# Side-chain edits in a nanobody designed against dodecin

The target is dodecin from Clostridia.

Target sequence: MDIEKHLIITGTSETSWKDAITKTITEASKTIDYISGIKILEQRAKIDGNKISEYFVDLDLTFLIDLNRKDDK

Starting nanobody, numbered sequentially along the chain: QLQLVESGGGLVQAGGSMRLSCAASGSISDYLMGWHRQAPGKQRELVAAISGTVLIYDDSVKGRFTISRDNTKNTVYLQMNSLKVEDTAVYYCARINSIQPLEDNYWGQGTQVTVSS

This is the structural model for those sequences.
């Protein structure tokens, strides 16, 4: 019996929105166990000299927590 | 031994602002640093966290609170705007190793924030 929790996480990449998403999930996994999903809230980009210089993504990251470790395990 | 010392808490009216500071005894640049809060009768919950690559906010504070850091001073800040009575809690600075379990983290002593209506 796990509880879903949500965190709003912003990540960046100089390469692409896909890379920003992937790096953000990888970084979050260092401190968050049981990441179960993401929802993309916003994709943004900074423009310099008619080129995208930085990609930004805002994620609603879902993870599962175990309230006081389940007794049935 | 890492030490984290919070300051800046106190009493504030709803709608007001307050800035918390956390001074670390060592480098913070390679770590996820953040703030948790614990209201009476509740578990300690993540409020916001920052590293070199990500910013994290609990949904209830997004847009009202801003976390920042100064790596040259080994200090983390929490700017709290548009404060609500439900923000009343003890706020703890942390070097965050894990969101759960909480015992894997390094904690400060806590600073009380009280928001009155």
């Amino acid at each position: 019996m796990d509880i879903e929790k949500h965190l709003i996480i912003t990540g960046t990449s100089e390469t692409s929105w896909k890379d920003a998403i992937t790096k953000t999930i990888t970084e979050a996994s260092k401190t968050i166990d049981y990441i179960s999903g993401i929802k993309i809230l916003e994709q943004r980009a900074k423009i310099d000299g008619n080129k995208i210089s930085e990609y930004f993504v805002d994620l609603d990251l879902t993870f599962l927590i175990d309230l006081n470790r389940k007794d049935d395990k | 031994q890492l030490q984290l010392v919070e300051s800046g808490g106190g009493l504030v009216q709803a709608g007001g602002s307050m800035r918390l500071s956390c001074a670390a005894s060592g480098s913070i640049s390679d770590y996820l640093m953040g703030w948790h809060r614990q209201a009476p009768g509740k578990q300690r919950e993540l409020v916001a966290a920052i590293s070199g690559t990500v910013l994290i906010y609990d949904d209830s504070v997004k847009g009202r609170f801003t976390i920042s850091r100064d790596n040259t001073k080994n200090t983390v800040y929490l700017q709290m705007n548009s404060l609500k009575v439900e923000d009343t809690a003890v706020y703890y600075c942390a070097r965050i190793n894990s969101i759960q379990p909480l015992e894997d983290n390094y904690w400060g002593q806590g600073t009380q924030v009280t928001v009155s209506s």

All structures and outcomes described here are computed predictions, untested by experiment.

## 1. I96F

The first variant carries I96F in CDR3 and ranks lower than the starting design. I96 only grazes target T31, and with phenylalanine in its place the nanobody cannot be positioned reliably on the target. The ring may be too bulky for this site, though no dependable structure confirms it. The starting sequence remains the working design.

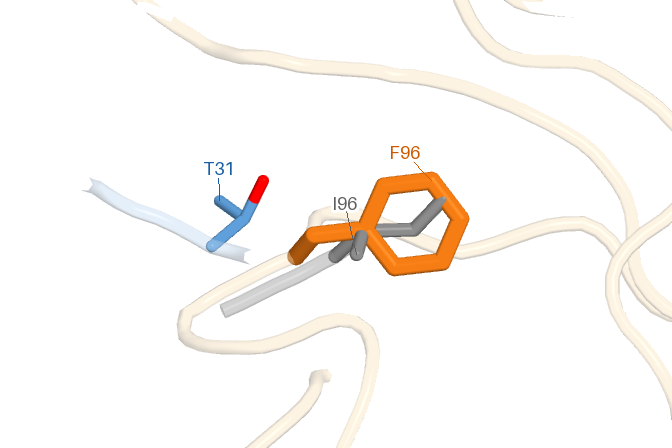
I96F beside target T31, with the old side chain in gray, the new one in orange and the target in blue. The close-ups each come from a single predicted structure, whose polar contacts are dashed; the text goes by what most predictions agree on, which may be fewer bonds.

## 2. Y57W

With Y57W in CDR2, the variant scores far above the working design and replaces it. Both residues form a main-chain hydrogen bond with target I8, but tryptophan also rests against target I8 and T10. A more hydrophobic side chain plausibly suits this strand surface, although the comparison does not show whether either added contact is essential.

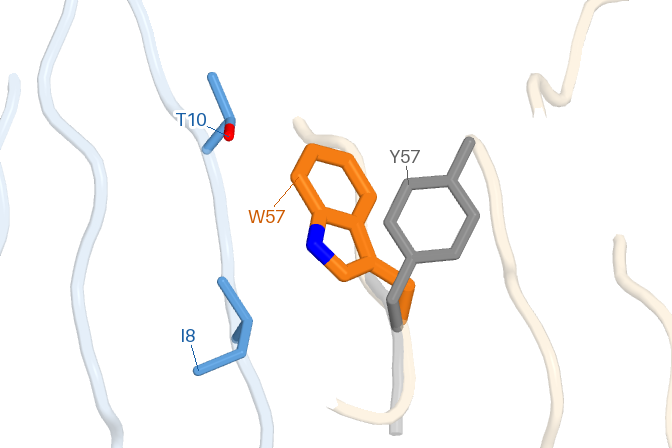
Y57W with target I8 and T10.

## 3. I99T

The CDR3 edit I99T ranks far lower and is dropped. I99 lies against target T31 and I32, where a helix gives way to a loop, and its backbone hydrogen-bonds to that of T31. The threonine variant has no trustworthy predicted placement. Threonine is also branched, but smaller and polar, so the hydrophobic bulk of isoleucine probably helps anchor CDR3.

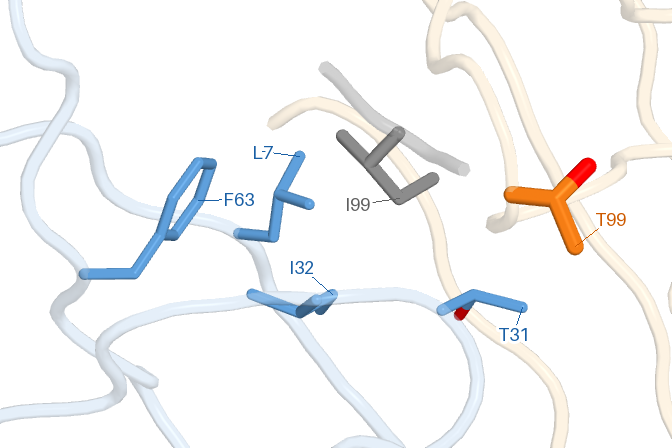
I99T laid onto the earlier design's pose, with target L7, T31, I32 and F63.

## 4. P101R

P101R, also in CDR3, is superior by the score and joins the working design. Proline only brushes target R69, whereas arginine forms a salt bridge with target D33. The neighboring binder residue Q100 gains contact with target I32 and D33 and a hydrogen bond to the D33 backbone, while binder T53 loses its hydrogen bond to target E27. The charge pair and the closer fit of the loop likely outweigh that loss.

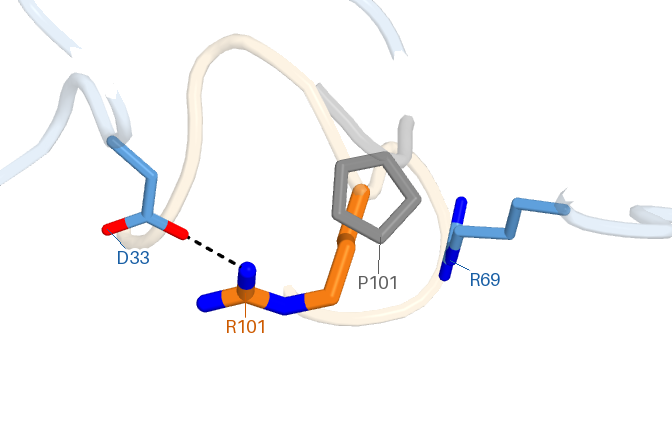
P101R with target D33 and R69.

## 5. Q100I

The variant with Q100I in CDR3 scores below the working design and is set aside. Glutamine contacts target I32, D33, F63 and I65 and hydrogen-bonds to the D33 backbone. Isoleucine keeps most of that packing but loses I65 and the hydrogen bond. Its side chain has no polar group to offer the target backbone, which may explain the decline.

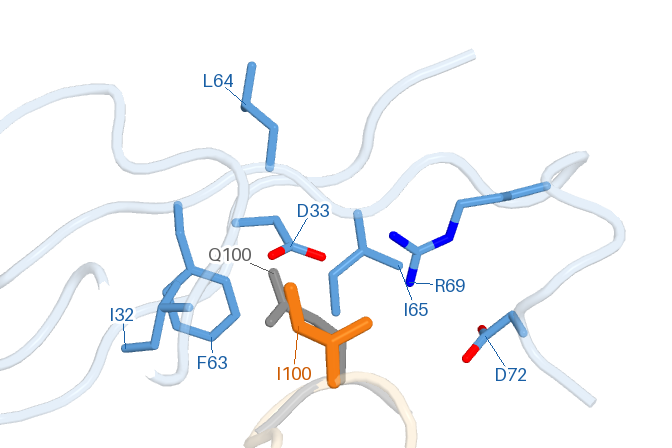
Q100I among target residues including I32, D33, F63 and I65.

## 6. S51D

S51D in CDR2 leaves the rank about the same, so serine stays. S51 hydrogen-bonds to E27 on the target helix. Aspartate still touches E27 but gives up the bond and brings two negative charges together. Binder T53 also gains contact with target E27, and the added packing may offset the expected repulsion.

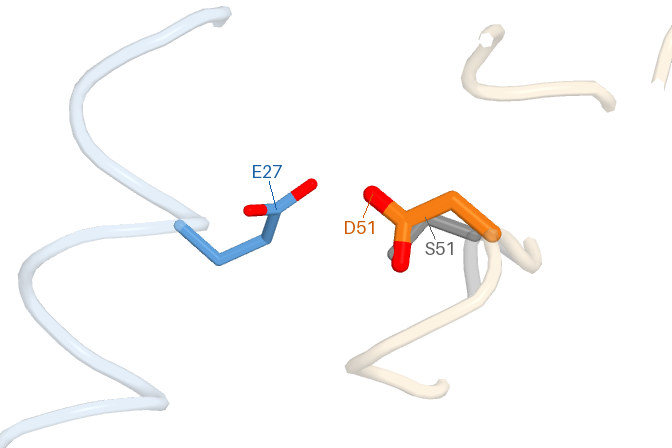
S51D beside target E27.

## 7. D58S

The CDR2 edit D58S scores about level with the working design and is not kept. Whether aspartate or serine, binder residue 58 makes only glancing contact with target L7. Its charge seems to matter little at this edge of the interface.

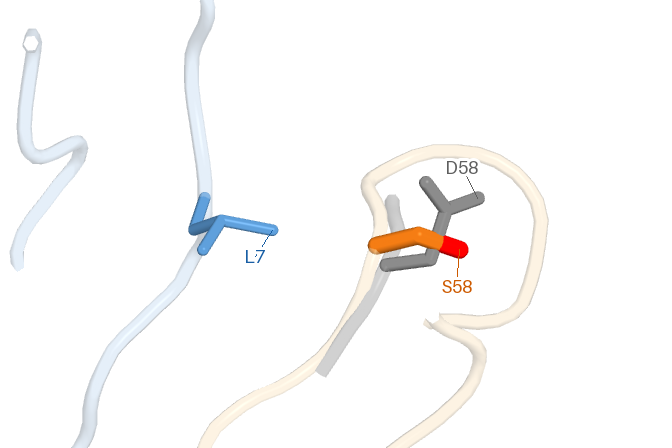
The binder edit D58S beside target L7.

## 8. Q100M

Q100M in CDR3 is inferior by the score, and glutamine is retained. Methionine reaches the same target residues, I32, D33, F63 and I65, but forms no hydrogen bond to the D33 backbone. Because the packing partners are preserved, this comparison points to the missing bond more clearly than Q100I does.

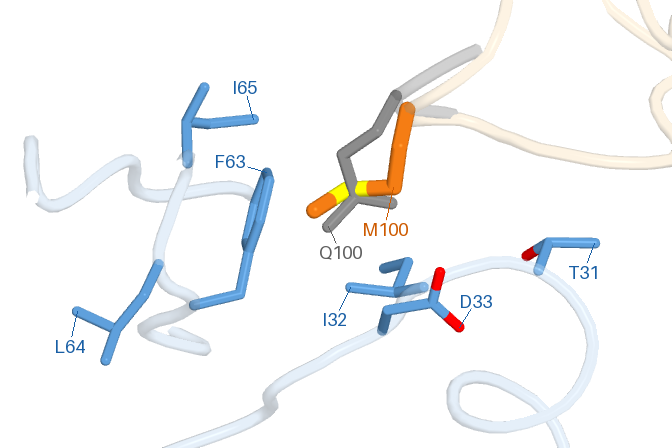
Q100M with target residues including I32, D33, F63 and I65.

## 9. D30G

With D30G in CDR1, the score is essentially unchanged. Neither aspartate nor glycine makes a consistent contact with the target, so removing the side chain presumably costs the interface nothing. The working design keeps D30.

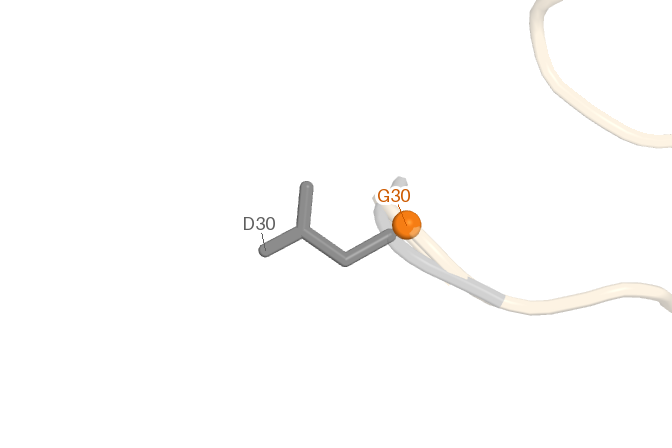
D30G, with no target residue near enough to draw.

## 10. Q100R

The CDR3 edit Q100R is expected to hurt and is not adopted. Arginine retains glutamine's contacts with target F63 and I65 but loses those with I32 and D33, including the hydrogen bond to the backbone. Arginine can donate hydrogen bonds, yet its longer side chain may carry the donor groups beyond the useful position.

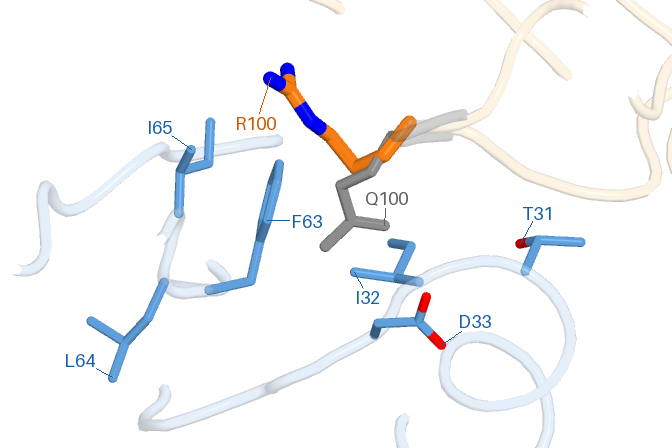
Q100R near target residues including I32, D33, F63 and I65.

## 11. E103H

E103H in CDR3 ranks alongside the working design, which stays as it is. Glutamate sits near the similarly charged target D71, while histidine has no persistent partner on the target. Removing the like-charge pairing brings no evident benefit, perhaps because the repulsion is weak to begin with.

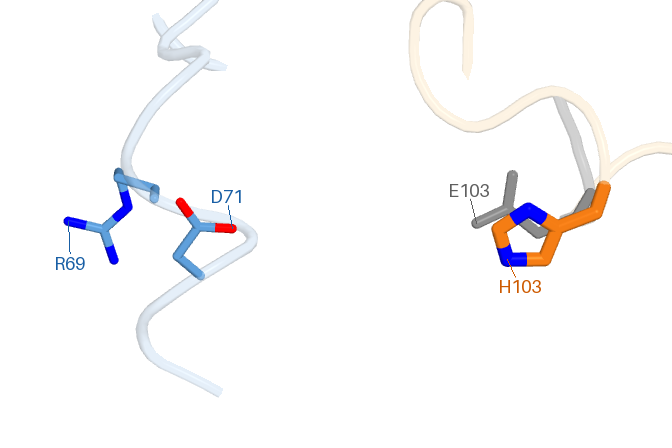
E103H with target R69 and D71.

## 12. N97P

N97P in CDR3 makes no appreciable difference to the score and is left out. Both residues only skim K30 and T31 on the target helix. Elsewhere, binder S51 gains packing against target E27 and binder T53 against target T12, while binder V54 loses contact with target I9. These shifts may cancel or simply be too small to matter.

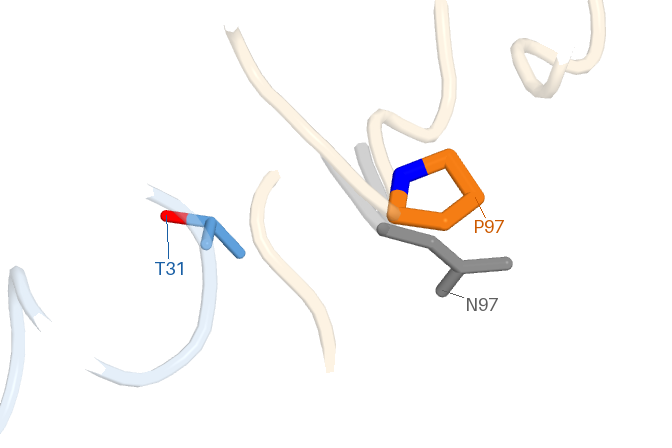
N97P beside target T31.

## 13. E103K

The charge reversal E103K in CDR3 is expected neither to help nor to hurt, and glutamate stays. Lysine removes the negative charge near target D71 but forms no salt bridge or other lasting contact. Together with E103H, this suggests that an opposite charge is of little use unless it actually engages a partner.

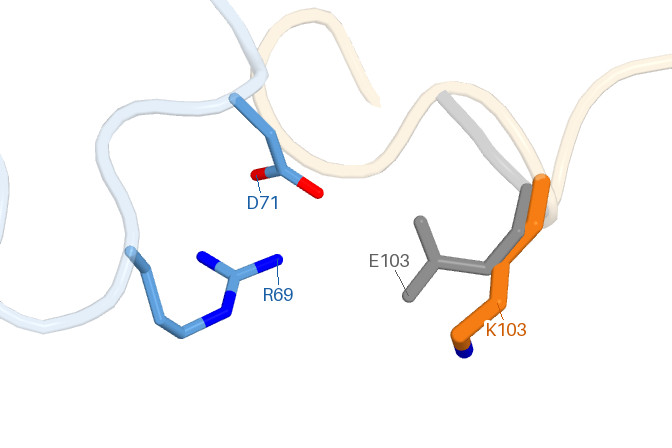
E103K with target R69 and D71.

## 14. V54L

The variant carrying V54L in CDR2 roughly ties with the working design and is not taken forward. Like valine, leucine fits against target I9 on the strand and T24 and E27 on the helix. Binder S51 loses its hydrogen bond to target E27. The site appears to tolerate the larger side chain without offering it a new partner.

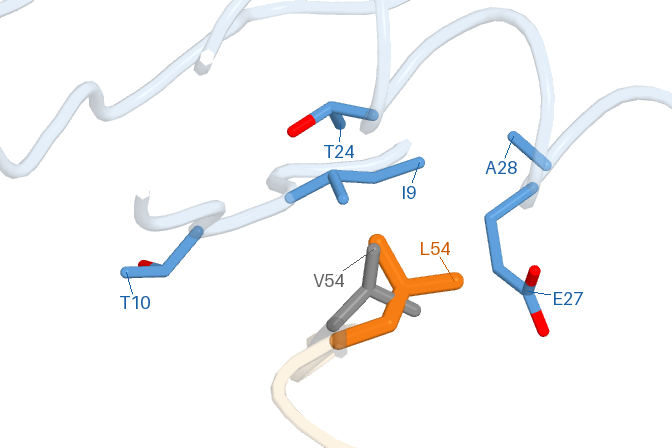
V54L with target I9, T10, T24, E27 and A28.

## 15. Q100N

Q100N in CDR3 scores on a par with the working design, so Q100 remains. The shorter asparagine loses contact with target I32, F63 and I65 but still touches D33 and hydrogen-bonds to its backbone. Meanwhile, the hydrogen bond to target E27 passes from binder S51 to T53.

Isoleucine, methionine and arginine all lose the D33 bond and rank lower, whereas asparagine keeps it and holds its rank. The bond therefore appears to matter more than the surrounding packing.

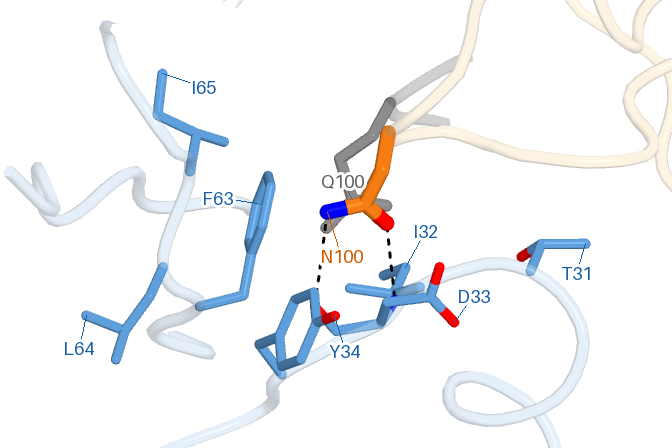
Q100N among target residues including I32, D33, F63 and I65.

## 16. L32T

The CDR1 edit L32T ranks higher and enters the working design. Leucine and threonine both lie against target T31, so the contact changes are elsewhere. Binder S51 now packs against target E27 and binder I96 against target T31, while binder V54 loses target I9 and binder Q100 loses target I32. The smaller residue may let the nanobody settle closer to the helix, though these mixed changes give no definite explanation.

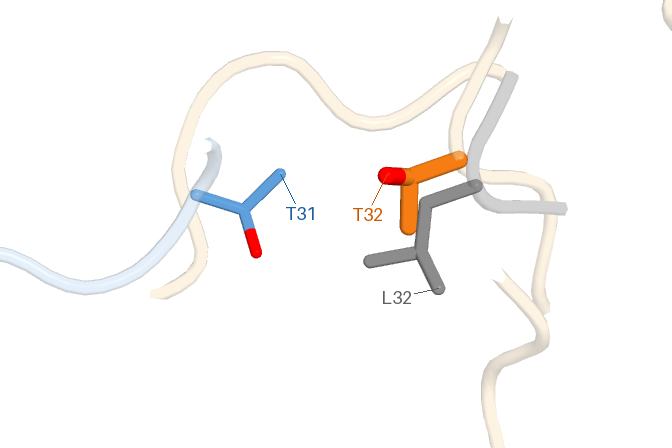
The binder edit L32T beside target T31.

## 17. W57I

With W57I in CDR2, the rank is about unchanged, and tryptophan is kept. Both residues pack against target I8 and form the main-chain hydrogen bond to it. In this working design, tryptophan no longer packs against target T10. Neither that contact nor an aromatic ring thus seems necessary, and the advantage over tyrosine more likely comes from hydrophobic contact with I8.

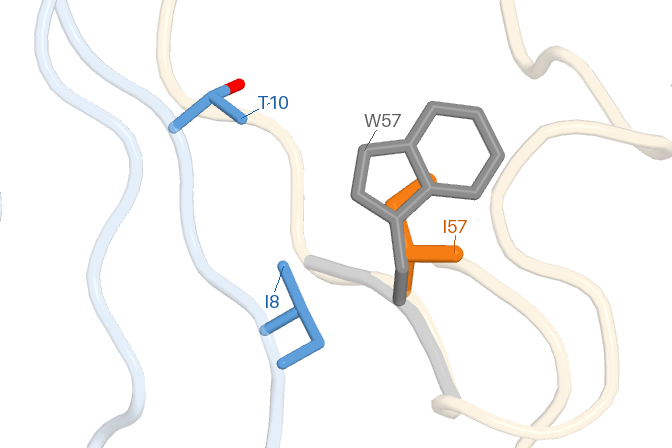
W57I with target I8 and T10.

## The final design

The best design overall carries L32T/Y57W/P101R. It ranks far higher than the start, and its interface is predicted with confidence.

Final sequence: QLQLVESGGGLVQAGGSMRLSCAASGSISDYTMGWHRQAPGKQRELVAAISGTVLIWDDSVKGRFTISRDNTKNTVYLQMNSLKVEDTAVYYCARINSIQRLEDNYWGQGTQVTVSS

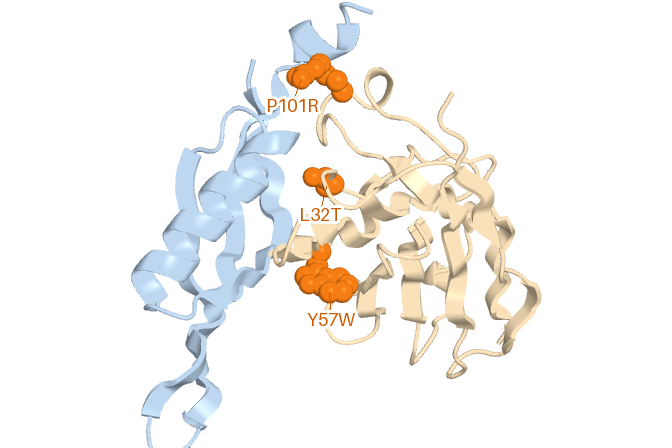
The final complex, with the target in pale blue, the binder in pale orange and the side chains that differ from the start as orange spheres.

## What this target wants from a binder

Along the target strand from L7 to T10, the predictions favor backbone pairing supported by hydrophobic side chains. Binder L55 and W57 form main-chain hydrogen bonds with target T10 and I8, respectively, while binder L46 and I56 cover target L7. Position 57 does best with a residue that packs against target I8, as tryptophan and isoleucine do. Framework K62 also touches I8 and forms a salt bridge with target D58.

Along the target helix, binder S51 and V54 meet E27 and tolerate the substitutions tried. Around target T31 the predictions are more selective, favoring threonine over leucine at binder position 32 and isoleucine at 96 and 99. At target D33 they favor polar partners: an amide at binder position 100 to hydrogen-bond to the backbone, and arginine at 101 to pair with the carboxylate.

The predictions argue against phenylalanine at binder position 96, against residues at 100 that give up the D33 hydrogen bond, and most strongly against threonine at 99. The edits tried at binder positions 30, 58, 97 and 103, which have little direct contact with the target, are expected to change little.